# Mutating a minibinder against a winged helix-turn-helix regulator

The target is a winged helix-turn-helix transcriptional regulator from Actinomycetota.

Target sequence: MDALQVIAEPRRRQILSLIWDRELPAAEIAAEFDVTFGAVSQHLAVLREAEFVSVRKDGNKRYYRADQDRLAPFKDVLEAMWGAALRELADNIESDEGTA

Starting minibinder: SSEKEKLKKKYKKELKELLKEALEVAKKYGEYKIMLIAVIYINPPDPSDGELEAALEVIEKYIDKFPEELRKALRKVIKMIKKILQ

Predicted complex (target, then binder):
């Protein structure tokens, strides 16, 4: 149950989407969502404790990537939710007409 | 409209109760996909139509592979989601 609550949080799912196929330092993750470094660091700590992300150190930087083996049982649900978010974003752009 | 929004809100409350029931059955059989769907929709911000469609897609993809007790609970969930999306 605690592990499920970790990935039920919408922001943590967004982070997992961003680092599913690549690794990024926390600062770049924070930039993508226009949130503070501290807010992202808290989410990454929770994800790391649950073993949903792996960390590679390179000098003073830590690079985070989703642990796809650990997340395999949830992949179809995560992908469906990520797809729904993309469709909703696309619909909003079309409704605004000419925003793009 | 306000009346349409009130009805939809009522159905979403009923959906949460159906998902709580489905969650307990899914725990009994170790069905992690359903457990995650239920946890996502019980306590989060009000789910959008797109989010409900995503849940429906996963449930319908796998429902025939679930034990009958879980299938019975999920048929109620499916019916309610479809009612919300009408």
């Amino acid at each position: 149950m605690d592990a499920l609550q970790v990935i039920a949080e919408p922001r943590r799912r967004q982070i997992l989407s961003l680092i599913w196929d690549r690794e990024l330092p926390a600062a770049e993750i924070a930039a993508e969502f226009d949130v503070t470094f501290g807010a992202v660091s808290q989410h990454l700590a929770v994800l790391r404790e649950a073993e949903f992300v792996s960390v590679r150190k390179d000098g003073n930087k830590r690079y985070y990537r989703a642990d796809q083996d650990r997340l395999a049982p949830f992949k179809d649900v995560l992908e469906a939710m990520w797809g729904a978010a993309l469709r909703e974003l696309a619909d909003n752009i079309e409704s605004d007409e000419g925003t793009a | 409209s306000s009346e349409k929004e009130k009805l939809k809100k009522k159905y979403k409350k009923e959906l949460k109760e159906l998902l709580k029931e489905a969650l307990e059955v899914a725990k009994k059989y170790g069905e992690y996909k359903i457990m995650l769907i239920a946890v996502i929709y019980i306590n989060p911000p009000d789910p959008s139509d797109g989010e409900l469609e995503a849940a429906l897609e996963v449930i319908e993809k796998y429902i025939d592979k679930f034990p009958e007790e879980l299938r019975k609970a999920l048929r109620k969930v499916i019916k309610m989601i479809k009612k919300i999306l009408q």

All structures and binding effects here are computed predictions, so experiments might show something different.

## Helix 2 and its neighbours

Q: In round 1, is K27L/I40F/Y41I worth synthesizing for tighter binding? Binder I40 touches target A8 and R13, Y41 meets target M81, and K27 makes no lasting contact.

A: No, it is predicted to bind far worse. It cannot be placed reliably on the target, so contacts offer no explanation. The starting design remains the running best.

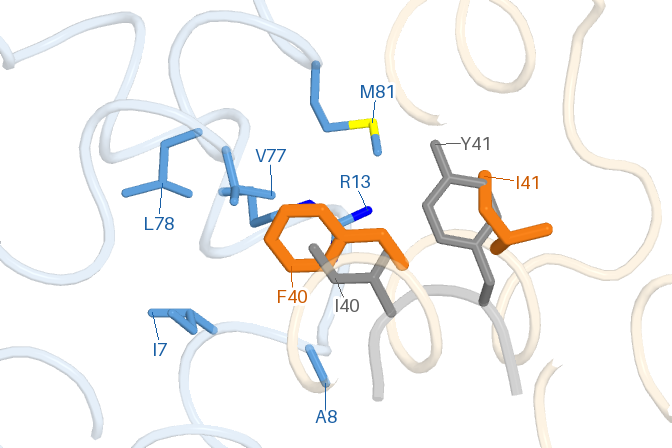
I40F/Y41I near target A8, R13 and M81, with old side chains gray, new ones orange and target residues blue. The close-ups each come from a single predicted structure, whose polar contacts are dashed; the description keeps to bonds found in a majority of the models.

Q: Would ordering round 2's L23V/L36W/V58W give me a better binder? Binder L36 nestles among target L4, I7, F74 and V77, V58 also meets V77, and L23 has no regular partner.

A: No, a much worse one is predicted. No convincing complex emerges. Tryptophans may be too bulky around target V77, though shrinking binder L23 could also disturb the fold.

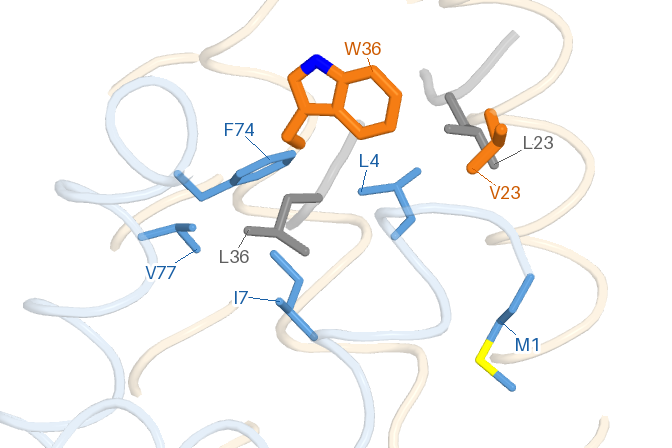
L36W/L23V with target L4, I7, F74 and V77.

Q: How does round 3's I37W/N43Y/K61L compare with the running best? Binder I37 touches target V77, N43 grazes target Q5, and K61 forms a salt bridge with target D76.

A: It is expected to underperform badly. Its placement is uncertain. Leucine cannot keep the salt bridge, but any of these mutations could contribute.

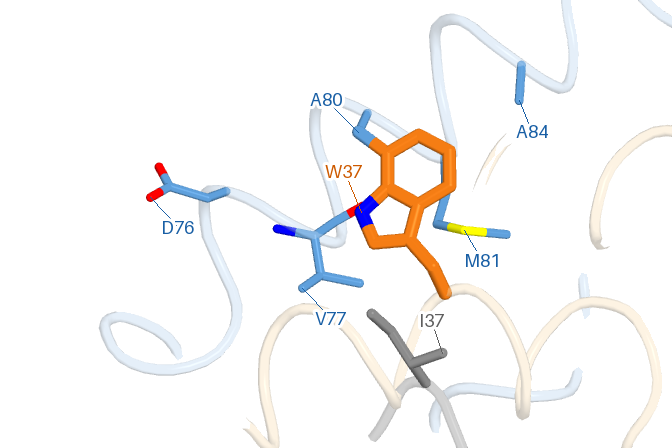
I37W with target D76, V77, A80 and M81.

## Position 50 and the target's last helix

Q: What's the verdict on round 4's Y32D/M35Q/G50Y? Binder Y32 brushes target F74, M35 rests against target L4, and G50 only skims target A84, R87 and E88.

A: Favourable: predicted binding improves greatly, and this becomes the running best. Binder Y50 lies along target A84, R87, E88 and D91, hydrogen bonding to D91. Binder D32 meets target P73 and F74, Q35 keeps target L4, and S48 loses its hydrogen bond to target E88. The ring plausibly covers surface that glycine leaves bare, though its contribution isn't isolated.

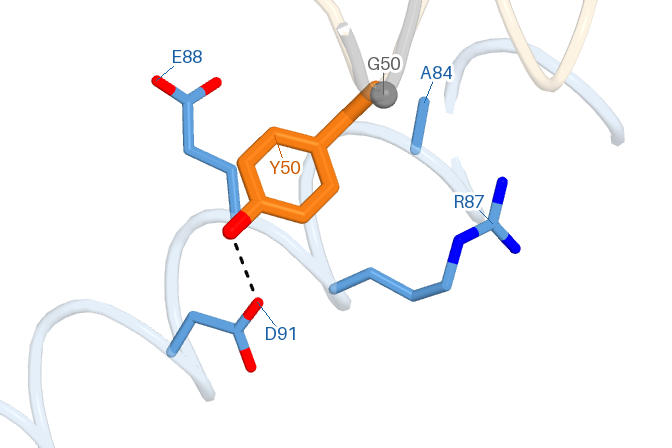
G50Y with target A84, R87, E88 and D91.

Q: Is round 5's Q35L/V39L/Y50E stronger or weaker than the running best? Binder Q35 touches target L4, V39 touches target L4 and Q5, and Y50 spans target A84, R87, E88 and D91.

A: Far weaker, by prediction. No dependable binding position emerges. Glutamate removes the ring and may be repelled by target E88 and D91.

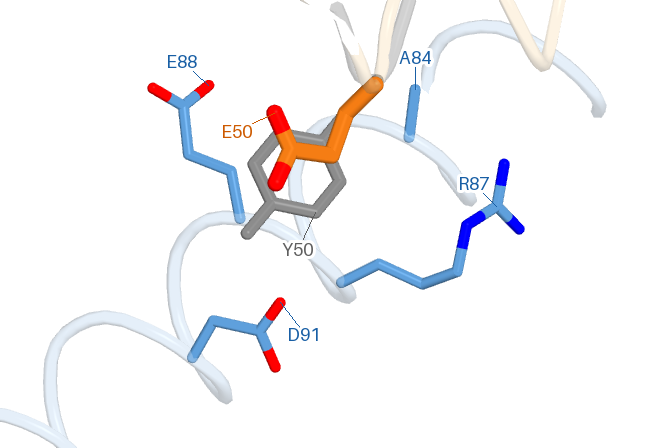
Y50E laid onto the earlier design's pose, with target A84, R87, E88 and D91.

## The hydrophobic patch around target L4 and V77

Q: Is round 6's L36A/I37E/V58A worth making for tighter binding? All three original side chains touch target V77, and binder L36 also reaches target L4, I7, A8 and F74.

A: No, it is expected to bind far worse. The complex is poorly defined. Trimming two greasy side chains and charging another likely undermines the hydrophobic packing.

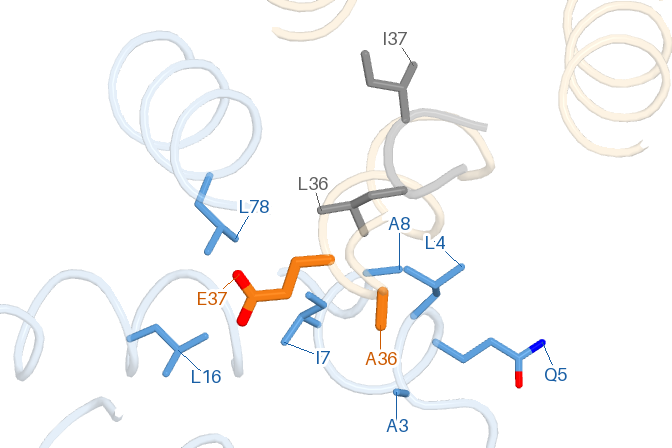
L36A/I37E laid onto the earlier design's pose, with target L4, I7, A8 and L78.

Q: Would round 7's K33W/L36Y/V39F be a better binder to order? Binder K33 lies against target D76 and V77, L36 fills the patch between target L4 and V77, and V39 meets target L4 and Q5.

A: No, it is modelled as much worse. Binder W33 makes no lasting contact, Y36 keeps only target V77, and F39 shifts to target A8. Binder D32 and I37 lose their partners too, suggesting that the rings push helix 2 out of place.

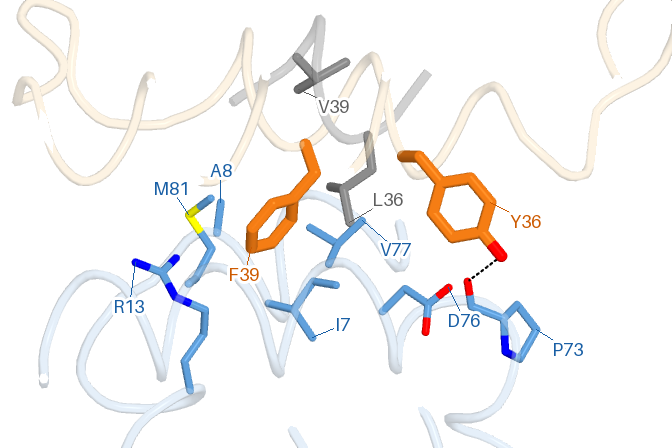
L36Y/V39F near target I7, A8 and V77, with the old binder laid onto the new pose.

Q: How does round 8's L7K/V39I/Y41L measure up? Binder L7 has no regular target partner, V39 touches target L4 and Q5, and Y41 touches target M81.

A: It is predicted to outperform the running best, and replaces it. Binder I39 meets target L4 and A8, while K7 and L41 make no lasting contact. Binder K33 gains a hydrogen bond to the target's P73 backbone, and N43 one to target Q5. Binder D32 loses target P73, and Y50 its hydrogen bond to target D91. Helix 2 may sit more snugly, but no single mutation can take the credit.

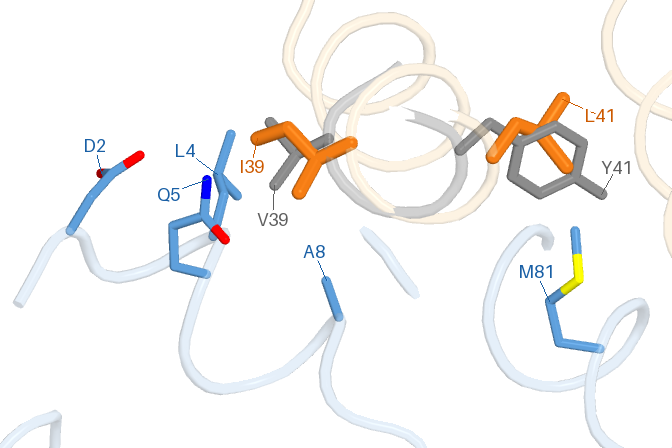
V39I/Y41L with target L4, Q5, A8 and M81.

## Helices 2 and 3 across the target face

Q: What's the verdict on round 9's K33V/I37W/Y50R? Binder K33 bonds to the target's P73 backbone and, like I37, touches target V77. Binder Y50 covers target A84, R87, E88 and D91.

A: Unfavourable, with weaker predicted binding. Binder V33 only grazes its neighbours, while W37 reaches target V77, A80 and M81. Binder R50 forms a salt bridge with target D91 but approaches the positive R87. Binder E51 nears the target's negative E88, and the bridges from E51 to target R13 and K61 to target D76 disappear. Poorer charge matching may outweigh the added packing.

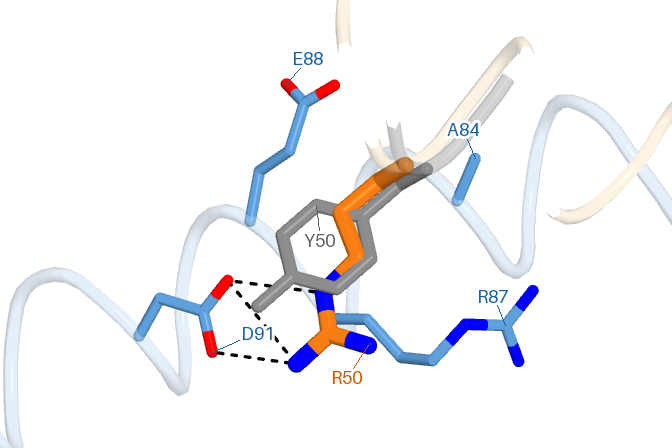
Y50R with target A84, R87, E88 and D91.

Q: Which describes round 10's L36S/I40T/Y50L, stronger or weaker? Binder L36 touches target I7, A8, F74 and V77, I40 touches target A8, R13 and M81, and Y50 stretches from target A84 to D91.

A: Much weaker, as modelled. Binder S36 keeps only target F74, T40 hardly reaches its partners, L50 misses target D91, and I39 loses target A8. Small polar side chains probably leave the hydrophobic centre underfilled.

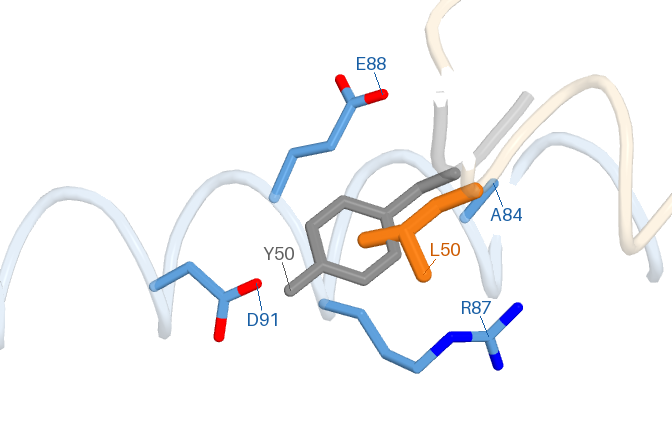
Y50L with target A84, R87, E88 and D91.

Q: Is round 11's I39V/Y50F/A55L worth synthesizing for a tighter hold? Binder I39 touches target L4 and A8, Y50 spans target A84 to D91, and A55 brushes target M81.

A: Probably not; predicted binding is about the same, and the running best stays. Binder F50 keeps tyrosine's partners, suggesting the hydroxyl is dispensable. Binder L55 settles against target M81 and P45 against target P10. Those gains may offset the losses: binder V39 misses target A8, I40 and E51 let go of target R13, and N43 loses its bond to target Q5.

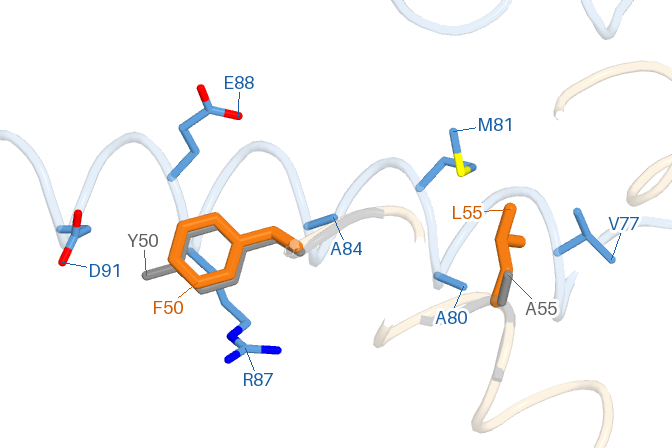
Y50F/A55L with target M81, A84, R87, E88 and D91.

Q: Would ordering round 12's K33Y/S48Y/Y50E improve on what I have? Binder K33 engages target P73 and V77, S48 skims target E88, and Y50 runs from target A84 to D91.

A: No, expect a far worse binder. Binder Y33 contacts target P73, F74, D76 and V77 without the backbone hydrogen bond, and Y48 finds no regular partner. Binder E50 loses target R87 and D91 and sits near target E88, where repulsion probably contributes.

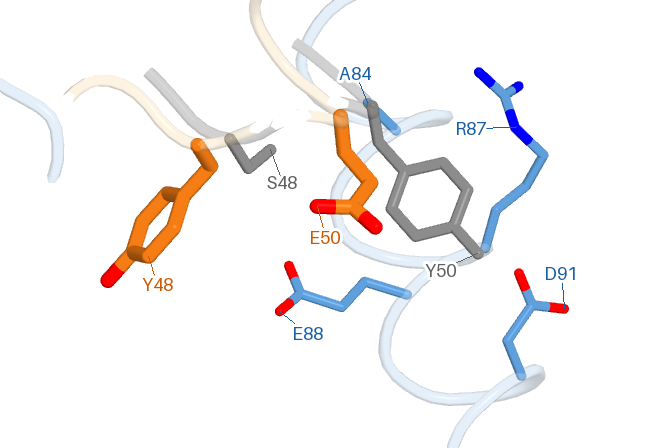
Y50E/S48Y with target A84, R87, E88 and D91.

Q: How does round 13's K33V/I40F/A54I fare against the running best? Binder K33 contacts target P73 and V77, I40 meets target A8, R13 and M81, and A54 rests on target A80.

A: It is predicted to fall far short. Binder V33 makes only glancing contact, F40 trades target A8 for L78, and I54 adds target M81 and A84. The extra bulk may pry the surfaces apart, since binder L36 loses target A8, N43 its bond to target Q5, and E51 its bridge to target R13.

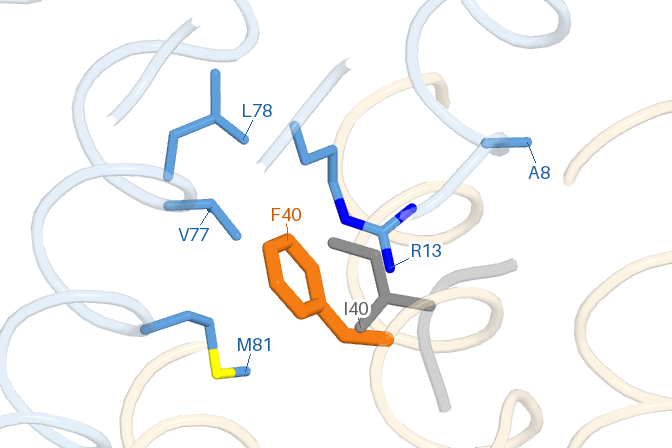
I40F with target A8, R13, L78 and M81.

Q: What's the call on round 14's K33L/Y50K/E51D? Binder K33 engages target P73 and V77, Y50 spans target A84 to D91, and E51 bridges to target R13 while touching target M81.

A: Unfavourable: computed binding weakens. Binder L33 loses the backbone bond, and K50 pairs with target D91 but leaves R87. Binder D51 keeps only target M81, probably being too short to reach R13. New contacts from binder A54 to target M81 and V58 to target V77 apparently don't compensate.

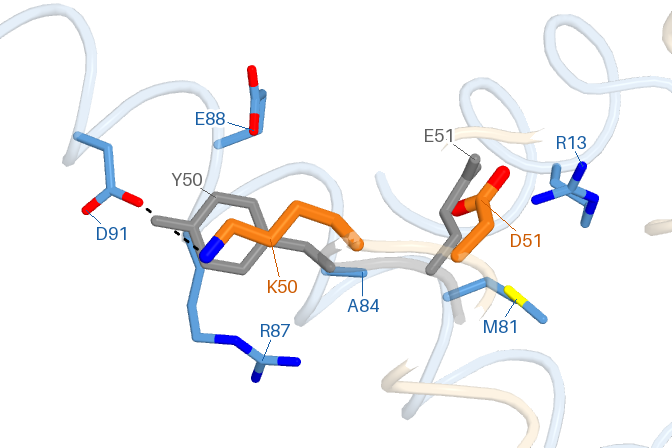
Y50K/E51D with target R13, M81, E88 and D91.

## Around target P73, F74 and A80

Q: Does round 15's D32A/I37L/A54I make a stronger binder or a weaker one? Binder D32, I37 and A54 touch target F74, V77 and A80, respectively.

A: A weaker one is predicted. All those contacts survive, binder I54 adds target A84, and Y50 regains its hydrogen bond to target D91. The contacts don't explain the decline.

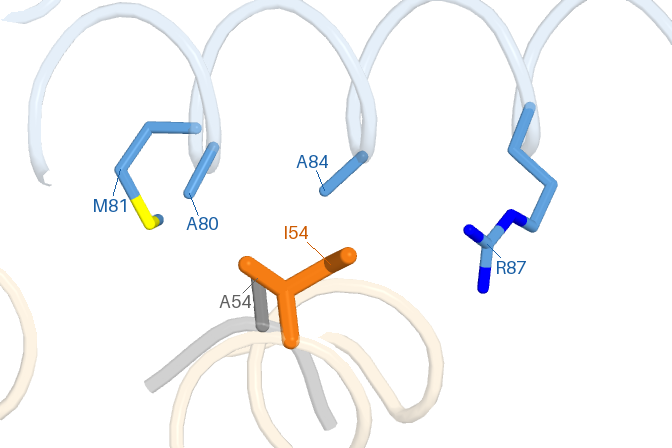
A54I with target A80, M81, A84 and R87.

Q: If I want tighter binding, should I synthesize round 16's D32E/K33Q/I42L? Binder D32 touches target F74, K33 engages target P73 and V77, and I42 makes no lasting contact.

A: Probably not; modelled binding looks unchanged, so the running best stands. Binder E32 keeps target F74, Q33 keeps target V77, L42 stays unengaged, and A54 adds target M81. The lost backbone hydrogen bond seems to be expendable.

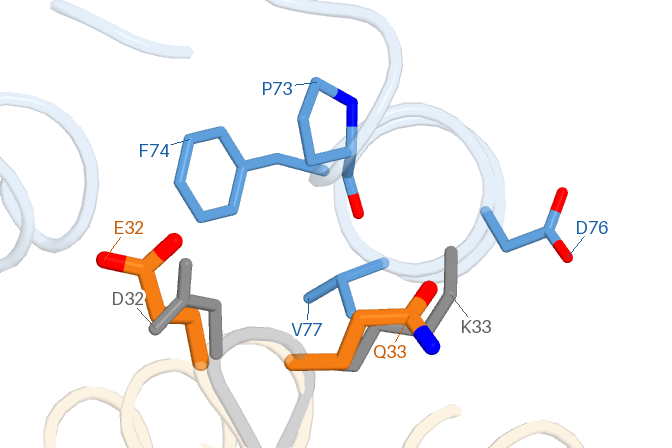
K33Q/D32E with target P73, F74, D76 and V77.

Q: Would ordering round 17's K33M/F66Y/M80A get me a better binder? Binder K33 contacts target P73 and V77, while binder F66 and M80 have no regular target partners.

A: No, a roughly equivalent one is predicted, and it isn't carried forward. Binder M33 keeps target V77, positions 66 and 80 remain unengaged, and Y50 hydrogen bonds to target D91. A long, flexible side chain may be enough at position 33.

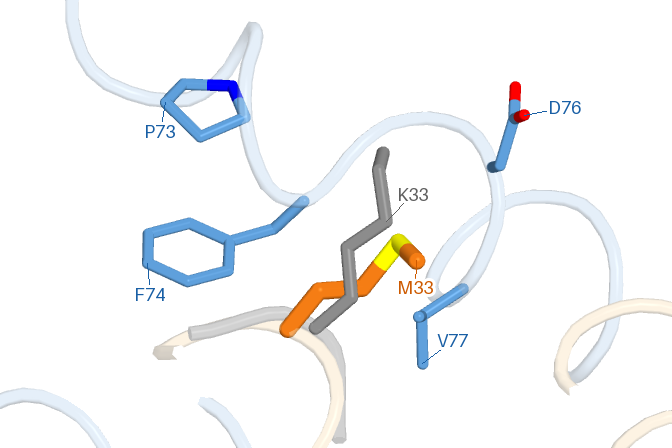
K33M with target P73, F74, D76 and V77.

Q: How does round 18's D32L/K33F/A54S compare with the running best? Binder D32 meets target F74, K33 holds target P73 and V77, and A54 sits against target A80.

A: It is predicted to underperform by a wide margin. Binder L32 moves to target Q5, F33 has no lasting contact, and S54 hydrogen bonds to target R87. The links from binder N43 to target Q5 and E51 to target R13 break, suggesting that the whole binder shifts.

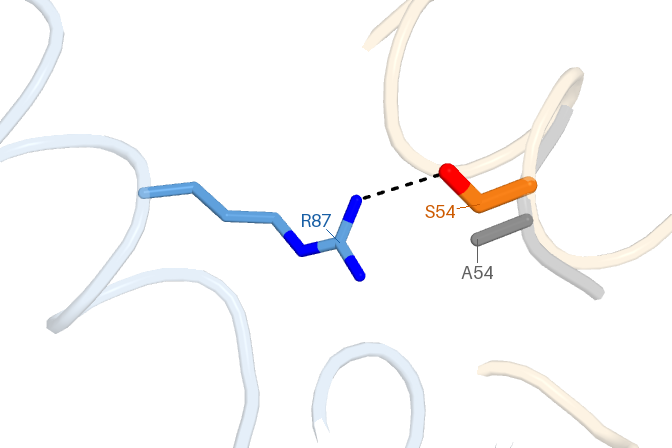
A54S near target R87, with the old binder laid onto the new pose.

## The whole interface

The overall best is the round 8 design, which carries L7K/Y32D/M35Q/V39I/Y41L/G50Y. It is predicted to bind far better than the start, with a confidently modelled interface.

Final sequence: SSEKEKKKKKYKKELKELLKEALEVAKKYGEDKIQLIAIILINPPDPSDYELEAALEVIEKYIDKFPEELRKALRKVIKMIKKILQ

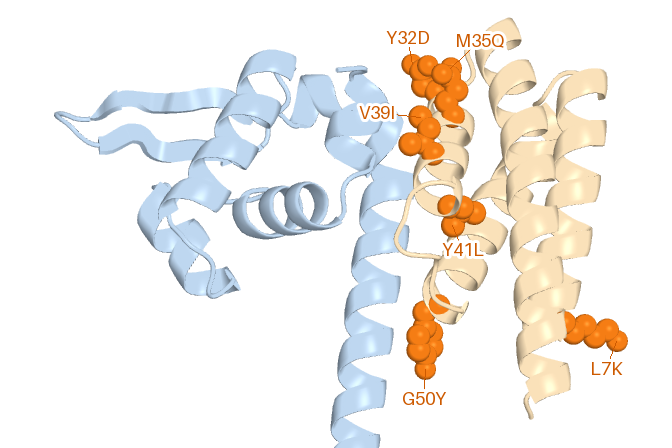
The final complex, with the target pale blue, the binder pale orange and side chains that differ from the start as orange spheres.

What does this target want? Mutations always come in groups here, so preferences at single positions are inferences. The predictions favour medium-sized aliphatic side chains on helix 2. Binder L36, I37, I39 and I40 together cover target L4, I7, A8, F74, V77 and M81, and valine also appears workable at 39.

On helix 3, they favour tyrosine or phenylalanine at binder position 50, lying along target A84, R87, E88 and D91, and a small alanine at 54 facing target A80. Polar partners surround this packing: binder E51, E53 and K61 form salt bridges with target R13, R87 and D76, while binder N43 and Y62 hydrogen bond to target Q5 and D76. Binder position 32 accepts aspartate or glutamate, and 33 accepts lysine, glutamine or methionine.

The predictions disfavour designs with aromatic rings at binder positions 33, 36, 37, 39 or 40, small or polar residues at 36 and 40, a charge or leucine at 50, or isoleucine or serine at 54. Extra contacts alone don't ensure better predicted binding. The favoured designs fill the hydrophobic centre without crowding it and match the charges around it.